An aspartate in a surface loop, flanked by a proline and a glutamine, put a negative charge in the middle of this binding site. It belonged to the target, a SnoaL-like domain-containing protein, and facing it was a helical minibinder of 93 residues. All structures and binding changes here were predicted by computation, and none was observed in an experiment.

The target sequence: MAFDPVEEIKRFHGAINALDFDMIEDYFADDATYVSNGVGSLSGRAEIMVAFRKYFDDYPDQTAINTLVEKVSPHAGRAVWSVRATHSKTGKPLVREGEETITFNEDGRVTHVEVTDYREF

The starting binder: SVRRRYREAQAAYRRDTRIYDAVEATDDLEELRRLAEEFFAGLEGPLPPYLRLHDLVEEALAAGDAEEARNPLRKAVYHGRRLAEDELAELEQ

Structure prediction before any mutation:
Amino acid sequence: MAFDPVEEIKRFHGAINALDFDMIEDYFADDATYVSNGVGSLSGRAEIMVAFRKYFDDYPDQTAINTLVEKVSPHAGRAVWSVRATHSKTGKPLVREGEETITFNEDGRVTHVEVTDYREF
Amino acid sequence: SVRRRYREAQAAYRRDTRIYDAVEATDDLEELRRLAEEFFAGLEGPLPPYLRLHDLVEEALAAGDAEEARNPLRKAVYHGRRLAEDELAELEQ
Repeated sequence: MAFDPVEEIKRFHGAINALDFDMIEDYFADDATYVSNGVGSLSGRAEIMVAFRKYFDDYPDQTAINTLVEKVSPHAGRAVWSVRATHSKTGKPLVREGEETITFNEDGRVTHVEVTDYREF
Repeated sequence: SVRRRYREAQAAYRRDTRIYDAVEATDDLEELRRLAEEFFAGLEGPLPPYLRLHDLVEEALAAGDAEEARNPLRKAVYHGRRLAEDELAELEQ
């Protein structure tokens, strides 16, 4: 079957929503990059996983909902999402809206994620 | 009090690991309900994310949706285990 970036993004985000760190780590290529306005850039699977574990220690209840997932090219897609979470130490609610583009290699592993946060409440 | 804190963190880590493994292993709604009750009852005065996760678990259980209940329960138990793990590491330094 041909590679379907829309279905793979849904699976990738599903693993994140479940905090299935083994599956999340398996999705990233060794040399993957992760870019966002808030965090800057992370280079390599190990660095990305450290950042993910730290973030979810602060927001263990984060729930993300995709409002759009669309194909951009045969191996890339775009997701628009909203996030709700609660800070584990302060109890302050977090609501974020944004989008990301996810690029996959020929093996179906994530090589690039570029995140744009639209707004945070 | 260091020795007592260490024993308490070890017990919490072992309990949460057992509950985590059981949550991952079952498709049974009533087992998930029992595991949720065990975990959340032990969190007297919990942090706000646990309150929200508990609500999500209860909503899913009421709807009869095991998969929807597993997700927030897994998150809560995973986080509890991480807190116990961090406590142990801190006390061992």

That aspartate was the target's Asp61. The binder's third helix lay against it and the neighbouring Thr86 to Gly91 stretch, while its fourth helix reached the target's Asn17 to Phe21 patch and Asp57. Each round edited the best design so far.

Round 1 tried R52W, in the third helix, and the edit was expected to weaken the complex greatly. The binder's Arg52 had formed a salt bridge with the target's Asp61 and hydrogen bonds to that residue's backbone and to Thr63. Tryptophan has no charge to offer an aspartate, and the variant had no reliable bound structure.

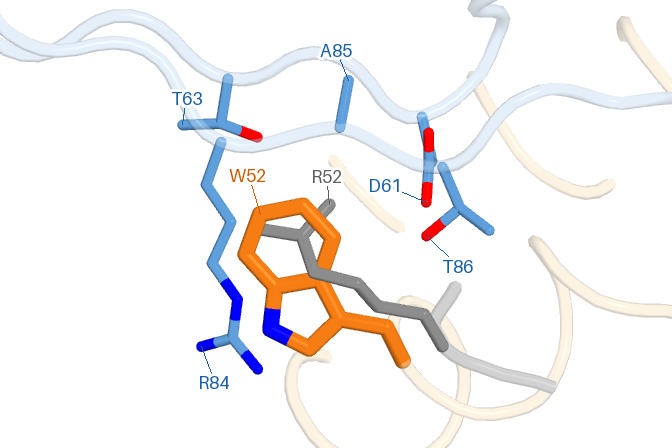
R52W near the target's Asp61, Thr63 and Arg84, with the old side chain in gray, the new one in orange and target residues in blue. Throughout, dashed lines are the polar contacts of just the one model drawn; the discussion ignores those that don't recur across predictions.

With R74Y in round 2, the binder's predicted hold loosened. Arg74, in the fourth helix, had rested against the target's Ala18. The tyrosine variant could not be placed with confidence, perhaps because a rigid ring fitted there less easily than a flexible chain.

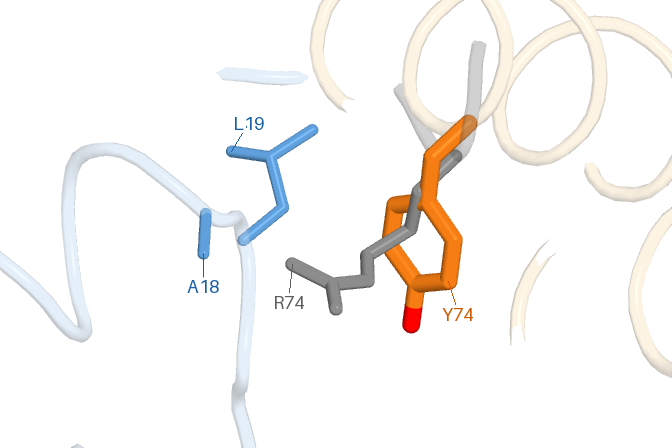
R74Y beside the target's Ala18 and Leu19.

After L47T/P48A in round 3, the binder was predicted to hold on more tightly than the starting design. Loop position 47 only grazed the target's Ser88, before and after. Pro48, at the start of the third helix, had packed against the target's Gly91, whereas alanine just brushed Gly91 and Thr86. These light contacts did not explain the gain, and neither edit was tested alone. Both were carried forward.

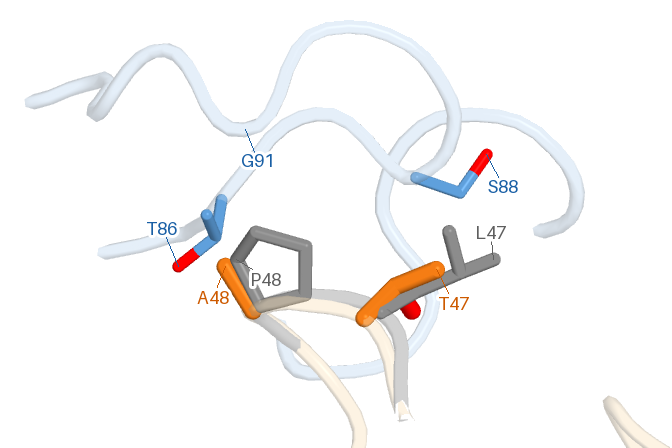
L47T/P48A with the target's Thr86, Ser88 and Gly91.

Round 4 brought L56Y/H79L, and predicted affinity sank far below that of the best design so far. The binder's Leu56 had made no lasting contact, but His79, in the fourth helix, had leaned on the target's Asp57 and Pro60. Leucine may have been a poor neighbour for the aspartate, though with paired edits and no trustworthy pose, the cause stayed open.

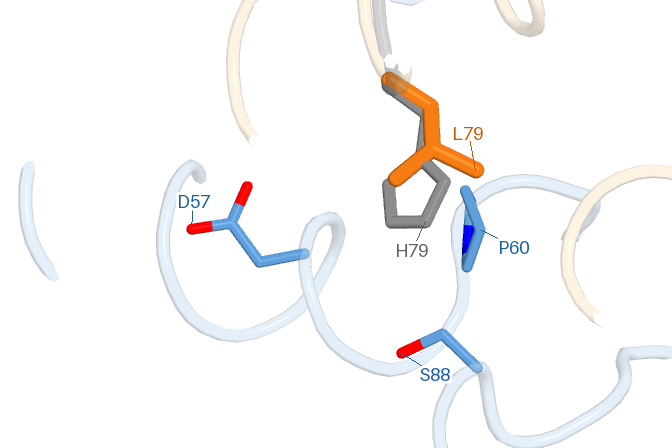
H79L laid onto the earlier design's pose, near the target's Asp57 and Pro60.

In round 5, P49L/R52H was expected to weaken the complex severely. The binder's Pro49 had nestled among the target's Pro60, Asp61, Thr86, His87 and Ser88. Leucine may have crowded that spot, while histidine, shorter than arginine and mostly neutral, was unlikely to preserve the salt bridge to Asp61. No convincing complex emerged.

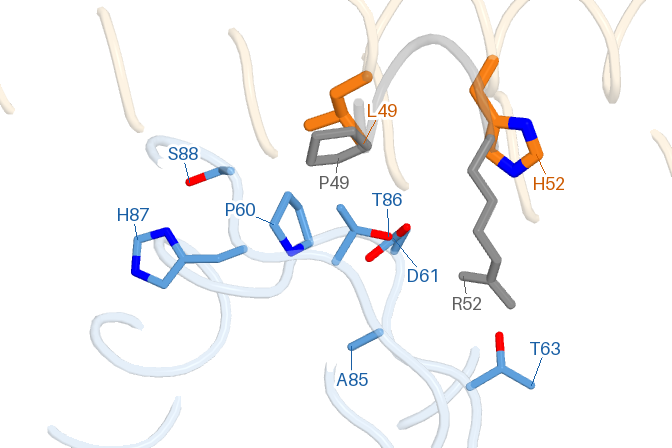
P49L/R52H among the target's Pro60, Asp61, Thr63 and Thr86 to Ser88.

Round 6 returned to R52W, now alongside Thr47 and Ala48, and the modelled hold again loosened sharply. In this background Arg52 had also packed against the target's Asp61 and Arg84, on top of its polar bonds. The tryptophan version once more lacked a dependable pose.

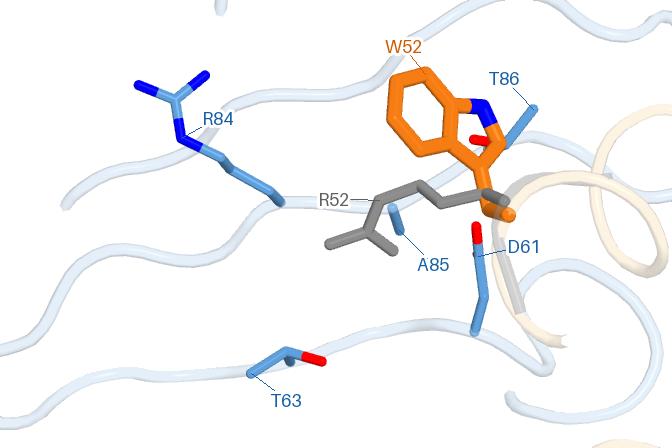
R52W with the target's Asp61, Thr63 and Arg84 to Thr86.

After R74L in round 7, the binder was computed to hold on about as tightly as the best design so far. Leucine only skimmed the target's Ala18, where arginine had packed, and the binder's Arg52 lost its packing against the target's Arg84. A positive charge at position 74 thus seemed dispensable, but with nothing gained, arginine stayed.

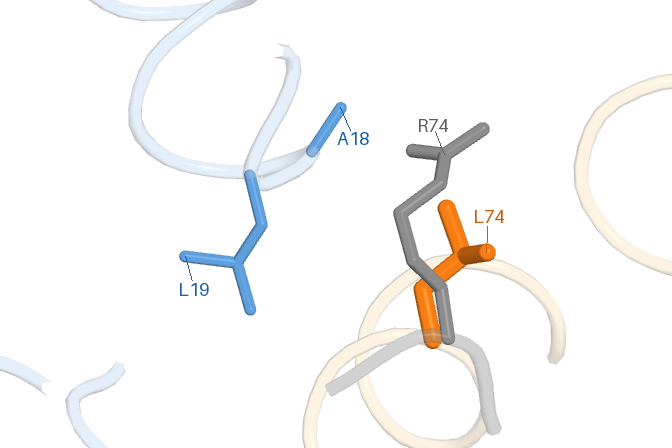
R74L next to the target's Ala18 and Leu19.

The A48L variant of round 8 had a predicted affinity below the best design so far. Leucine packed against the target's Gly91, which alanine had only brushed, so closer contact brought no reward. The binder's Arg52 again came away from the target's Arg84, but that had been harmless in round 7, leaving the drop without a clear explanation.

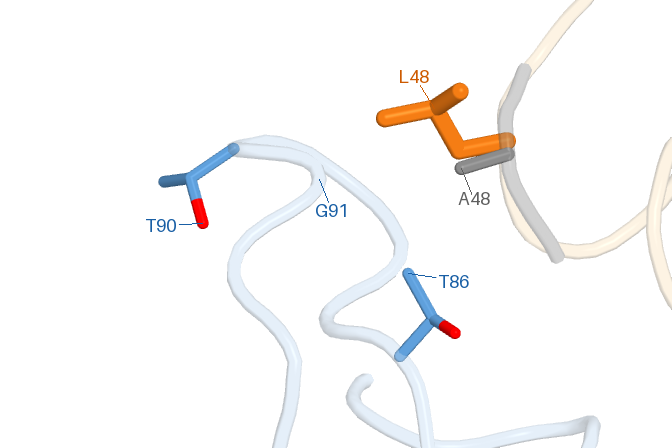
A48L near the target's Thr86, Thr90 and Gly91.

Round 9 combined T47F/R52T, which was expected to leave the complex much weaker. The binder's Thr47 had hardly met the target's Ser88, and the variant's placement was too uncertain to show what phenylalanine did there. Short, neutral threonine could not replace Arg52's salt bridge to the target's Asp61, a plausible cause that the pair did not isolate.

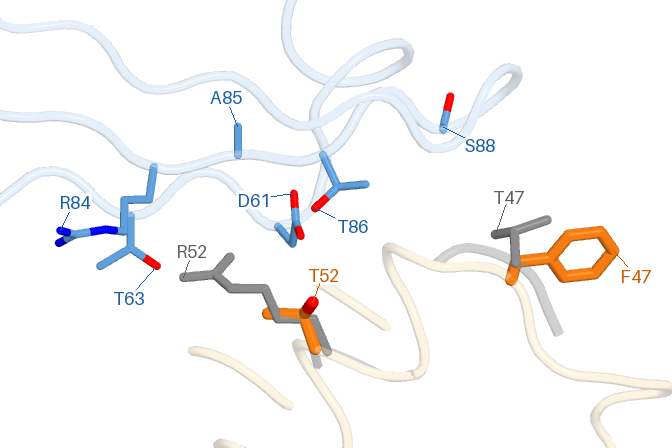
T47F/R52T with the target's Asp61, Thr63, Arg84 and Ser88.

With N71Y/R74W in round 10, the predicted grip slackened greatly. Both original side chains had reached from the fourth helix onto the target's Ala18. Large rings on successive helical turns may have been too much bulk around that alanine, and no credible pose was found.

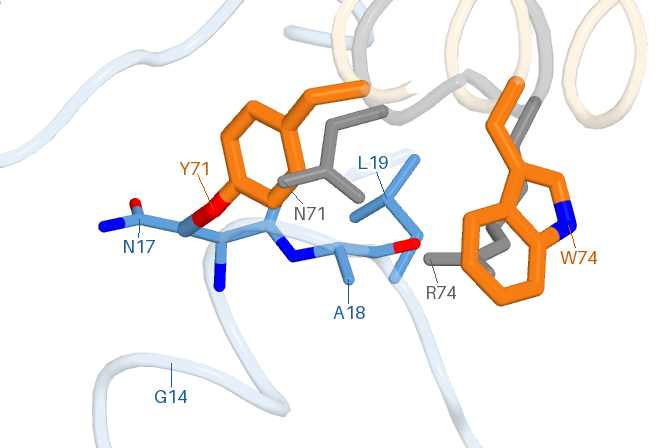
N71Y/R74W facing the target's Gly14, Asn17, Ala18 and Leu19.

After N71F alone in round 11, the binder was predicted to hold on far more loosely than the best design so far. Asparagine had fitted against the target's Ala18, while the phenylalanine variant had no well-defined place on the target. A ring at position 71 appeared to be trouble enough by itself.

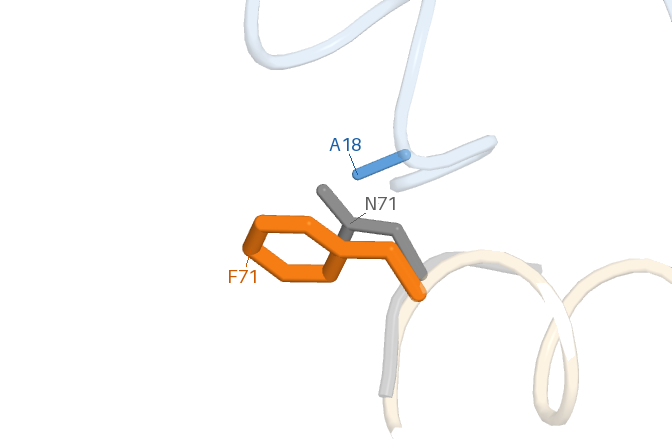
N71F beside the target's Ala18.

Round 12 tested P49A/R52L, and computed affinity fell steeply. Alanine offered less surface than Pro49 to the target's Pro60 and Thr86 to Ser88, and leucine's side chain could supply neither Arg52's charge nor its hydrogen bonds. Either change might have contributed to the lack of a settled complex.

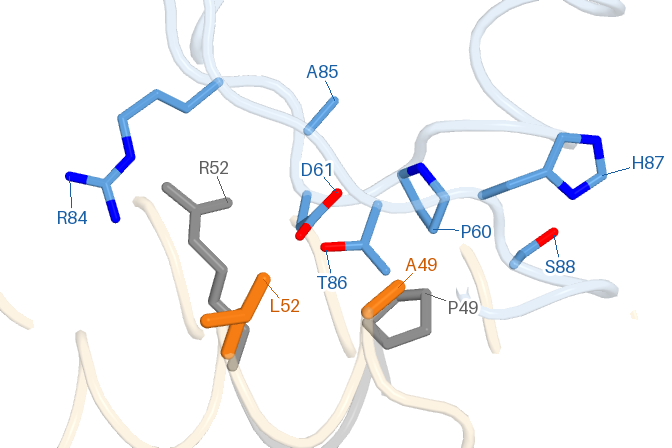
P49A/R52L near the target's Pro60, Asp61 and Arg84 to Ser88.

In round 13, E24D/R82K was expected to weaken the complex. Position 24, in the binder's first helix, had no regular contact either way. In the fourth helix, Lys82 kept the salt bridge that Arg82 had made to the target's Asp57, and the binder's Asp86 no longer sat near that like charge. Nothing in these contacts accounted for the loss.

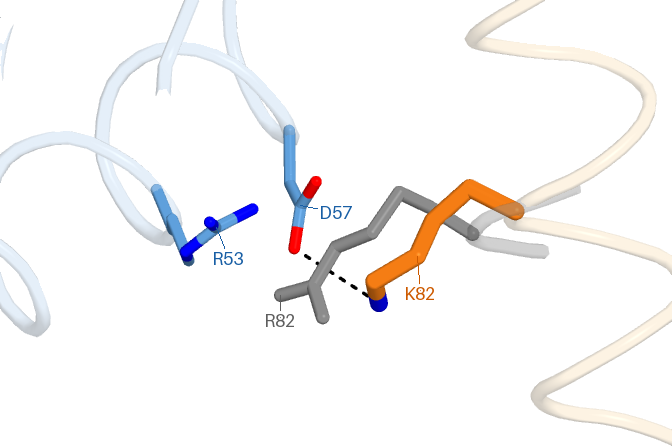
R82K with the target's Arg53 and Asp57.

With L53D/R74Q in round 14, the modelled hold became much looser, and the pose was unreliable. The binder's Leu53 had packed against the target's Asp61, so aspartate there probably set like charges side by side. Glutamine replaced the arginine lying on the target's Ala18. Since position 74 had tolerated losing its charge, L53D was the likelier culprit, though it was not tested separately.

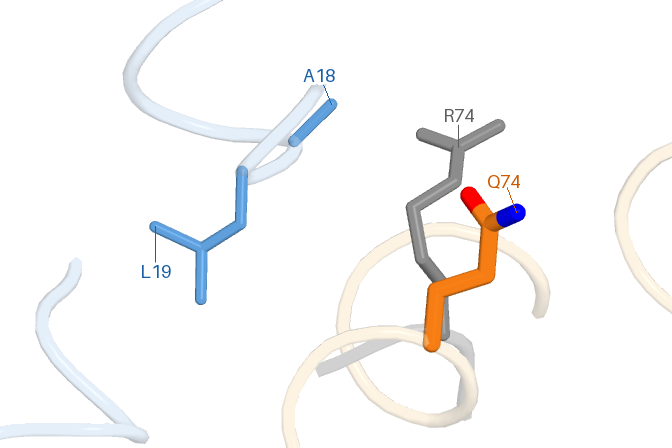
R74Q laid onto the earlier design's pose, beside the target's Ala18 and Leu19.

After P49V/L53R in round 15, the binder was expected to hold on far more weakly than the best design so far. Arginine might have paired with the target's Asp61, which Leu53 had touched, but valine simultaneously removed the proline ring seated by the target's Pro60 and His87. Without a reliable structure, their effects could not be separated.

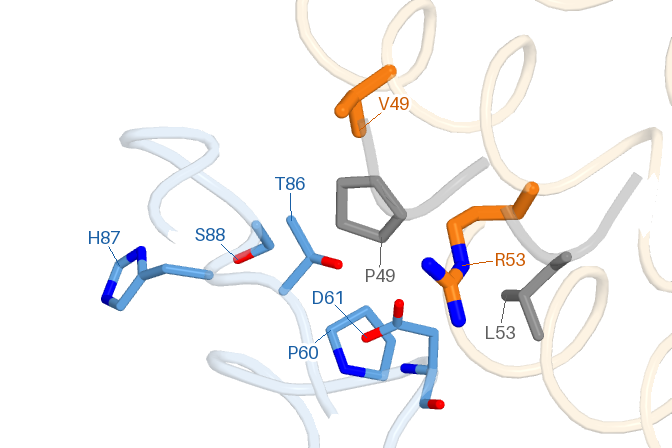
P49V/L53R laid onto the earlier design's pose, near the target's Pro60, Asp61 and Thr86 to Ser88.

The R52K variant of round 16 fell far below the best design so far in predicted affinity. Lysine kept the salt bridge to the target's Asp61, but lost the hydrogen bonds to the Asp61 backbone and Thr63, along with the packing on Asp61 and Arg84. Charge alone was evidently insufficient. Arginine's broad, flat guanidinium group can donate hydrogen bonds in several directions, which probably suited this spot.

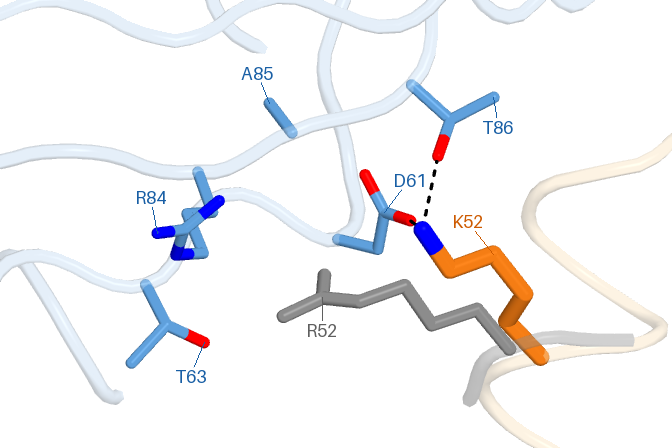
R52K with the target's Asp61, Thr63 and Arg84.

Round 17 introduced E8R/N71I, which was expected to strengthen the complex. Position 8, in the binder's first helix, stayed clear of the target, while Ile71 packed against the target's Ala18 as asparagine had. A nonpolar side chain more compact than phenylalanine may have suited alanine's methyl group, but the charge reversal at position 8 could also have mattered. Both edits were kept.

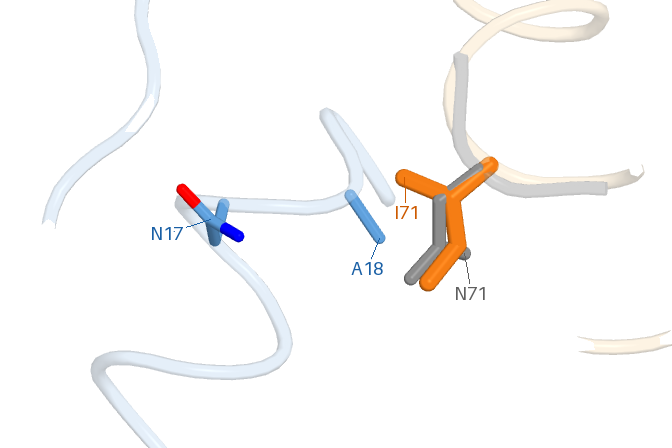
N71I beside the target's Asn17 and Ala18.

With R52W on this updated design in round 18, the predicted hold loosened drastically. Arg52 had still been bonded to the target's Asp61 and Thr63, and tryptophan again left the binder without a believable pose. The edits elsewhere had not made arginine expendable.

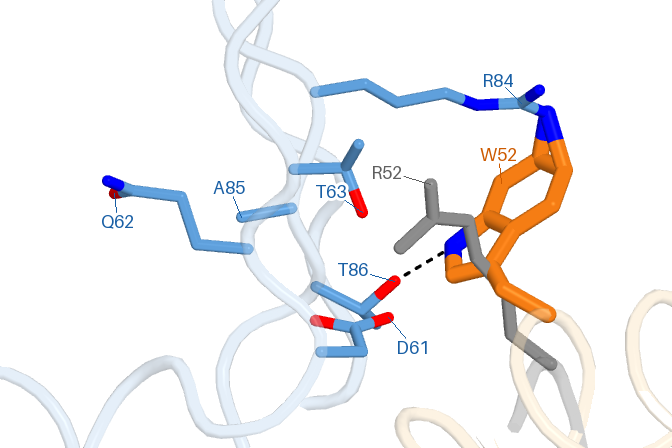
R52W near the target's Asp61 to Thr63 and Arg84 to Thr86.

After Y50H in round 19, the binder was predicted to hold on far more tightly than the best design so far, and the edit was kept. Neither tyrosine nor histidine at this third-helix position made a steady contact with the target. Elsewhere, the binder's Tyr78 gained packing on the target's Leu19 and lost its hydrogen bond to the target's Arg53, while the binder's Arg52 stopped packing on Asp61. The effect was presumably indirect, perhaps a shift in how the helices sat, but the contacts did not establish why it was so large.

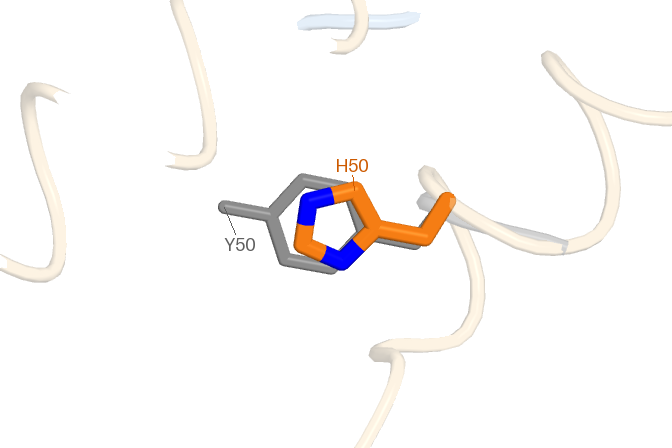
Y50H, with no target residue close enough to be drawn.

That design was the best overall. It carried E8R/L47T/P48A/Y50H/N71I, had a confidently modelled interface and was predicted to bind far better than the starting binder.

The final sequence: SVRRRYRRAQAAYRRDTRIYDAVEATDDLEELRRLAEEFFAGLEGPTAPHLRLHDLVEEALAAGDAEEARIPLRKAVYHGRRLAEDELAELEQ

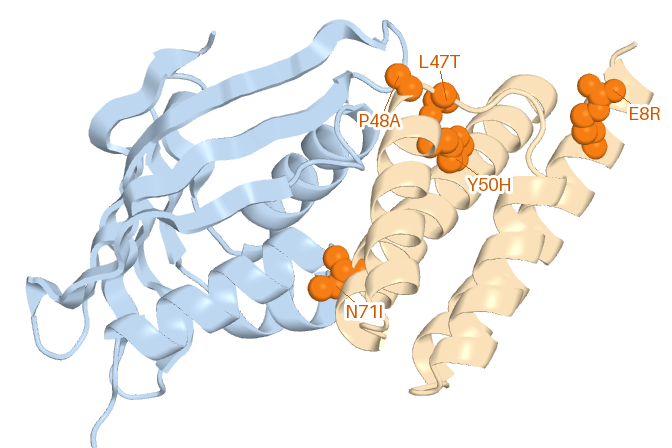
The whole final complex, with the target in pale blue, the binder in pale orange and side chains that differ from the start as orange spheres.

Above all, the predictions favored arginine at binder position 52, bonded to the target's Asp61 and Thr63, where even lysine fell far short. They favored keeping Pro49 against the target's Pro60 and Thr86 to Ser88, and Leu53 against Asp61, although those positions were only edited in pairs. Nearby, the preferred design had Thr47, a small Ala48 rather than leucine, and histidine rather than tyrosine at position 50, away from direct contact.

Along the fourth helix, the predictions favored nonaromatic side chains around the target's Ala18: isoleucine at 71, which arrived together with Arg8, and arginine or leucine at 74. The final interface also retained Lys75, hydrogen-bonded to the backbone of the target's Asn17 and Gln62, and Tyr78 on its Leu19 and Phe21, neither of which was varied. His79 lay on the target's Pro60, and Arg82 paired with its Asp57. The changes to avoid, by these predictions, were replacing Arg52, putting aromatic rings at 71 or 74 and, less certainly, adding a negative charge beside the target's Asp61.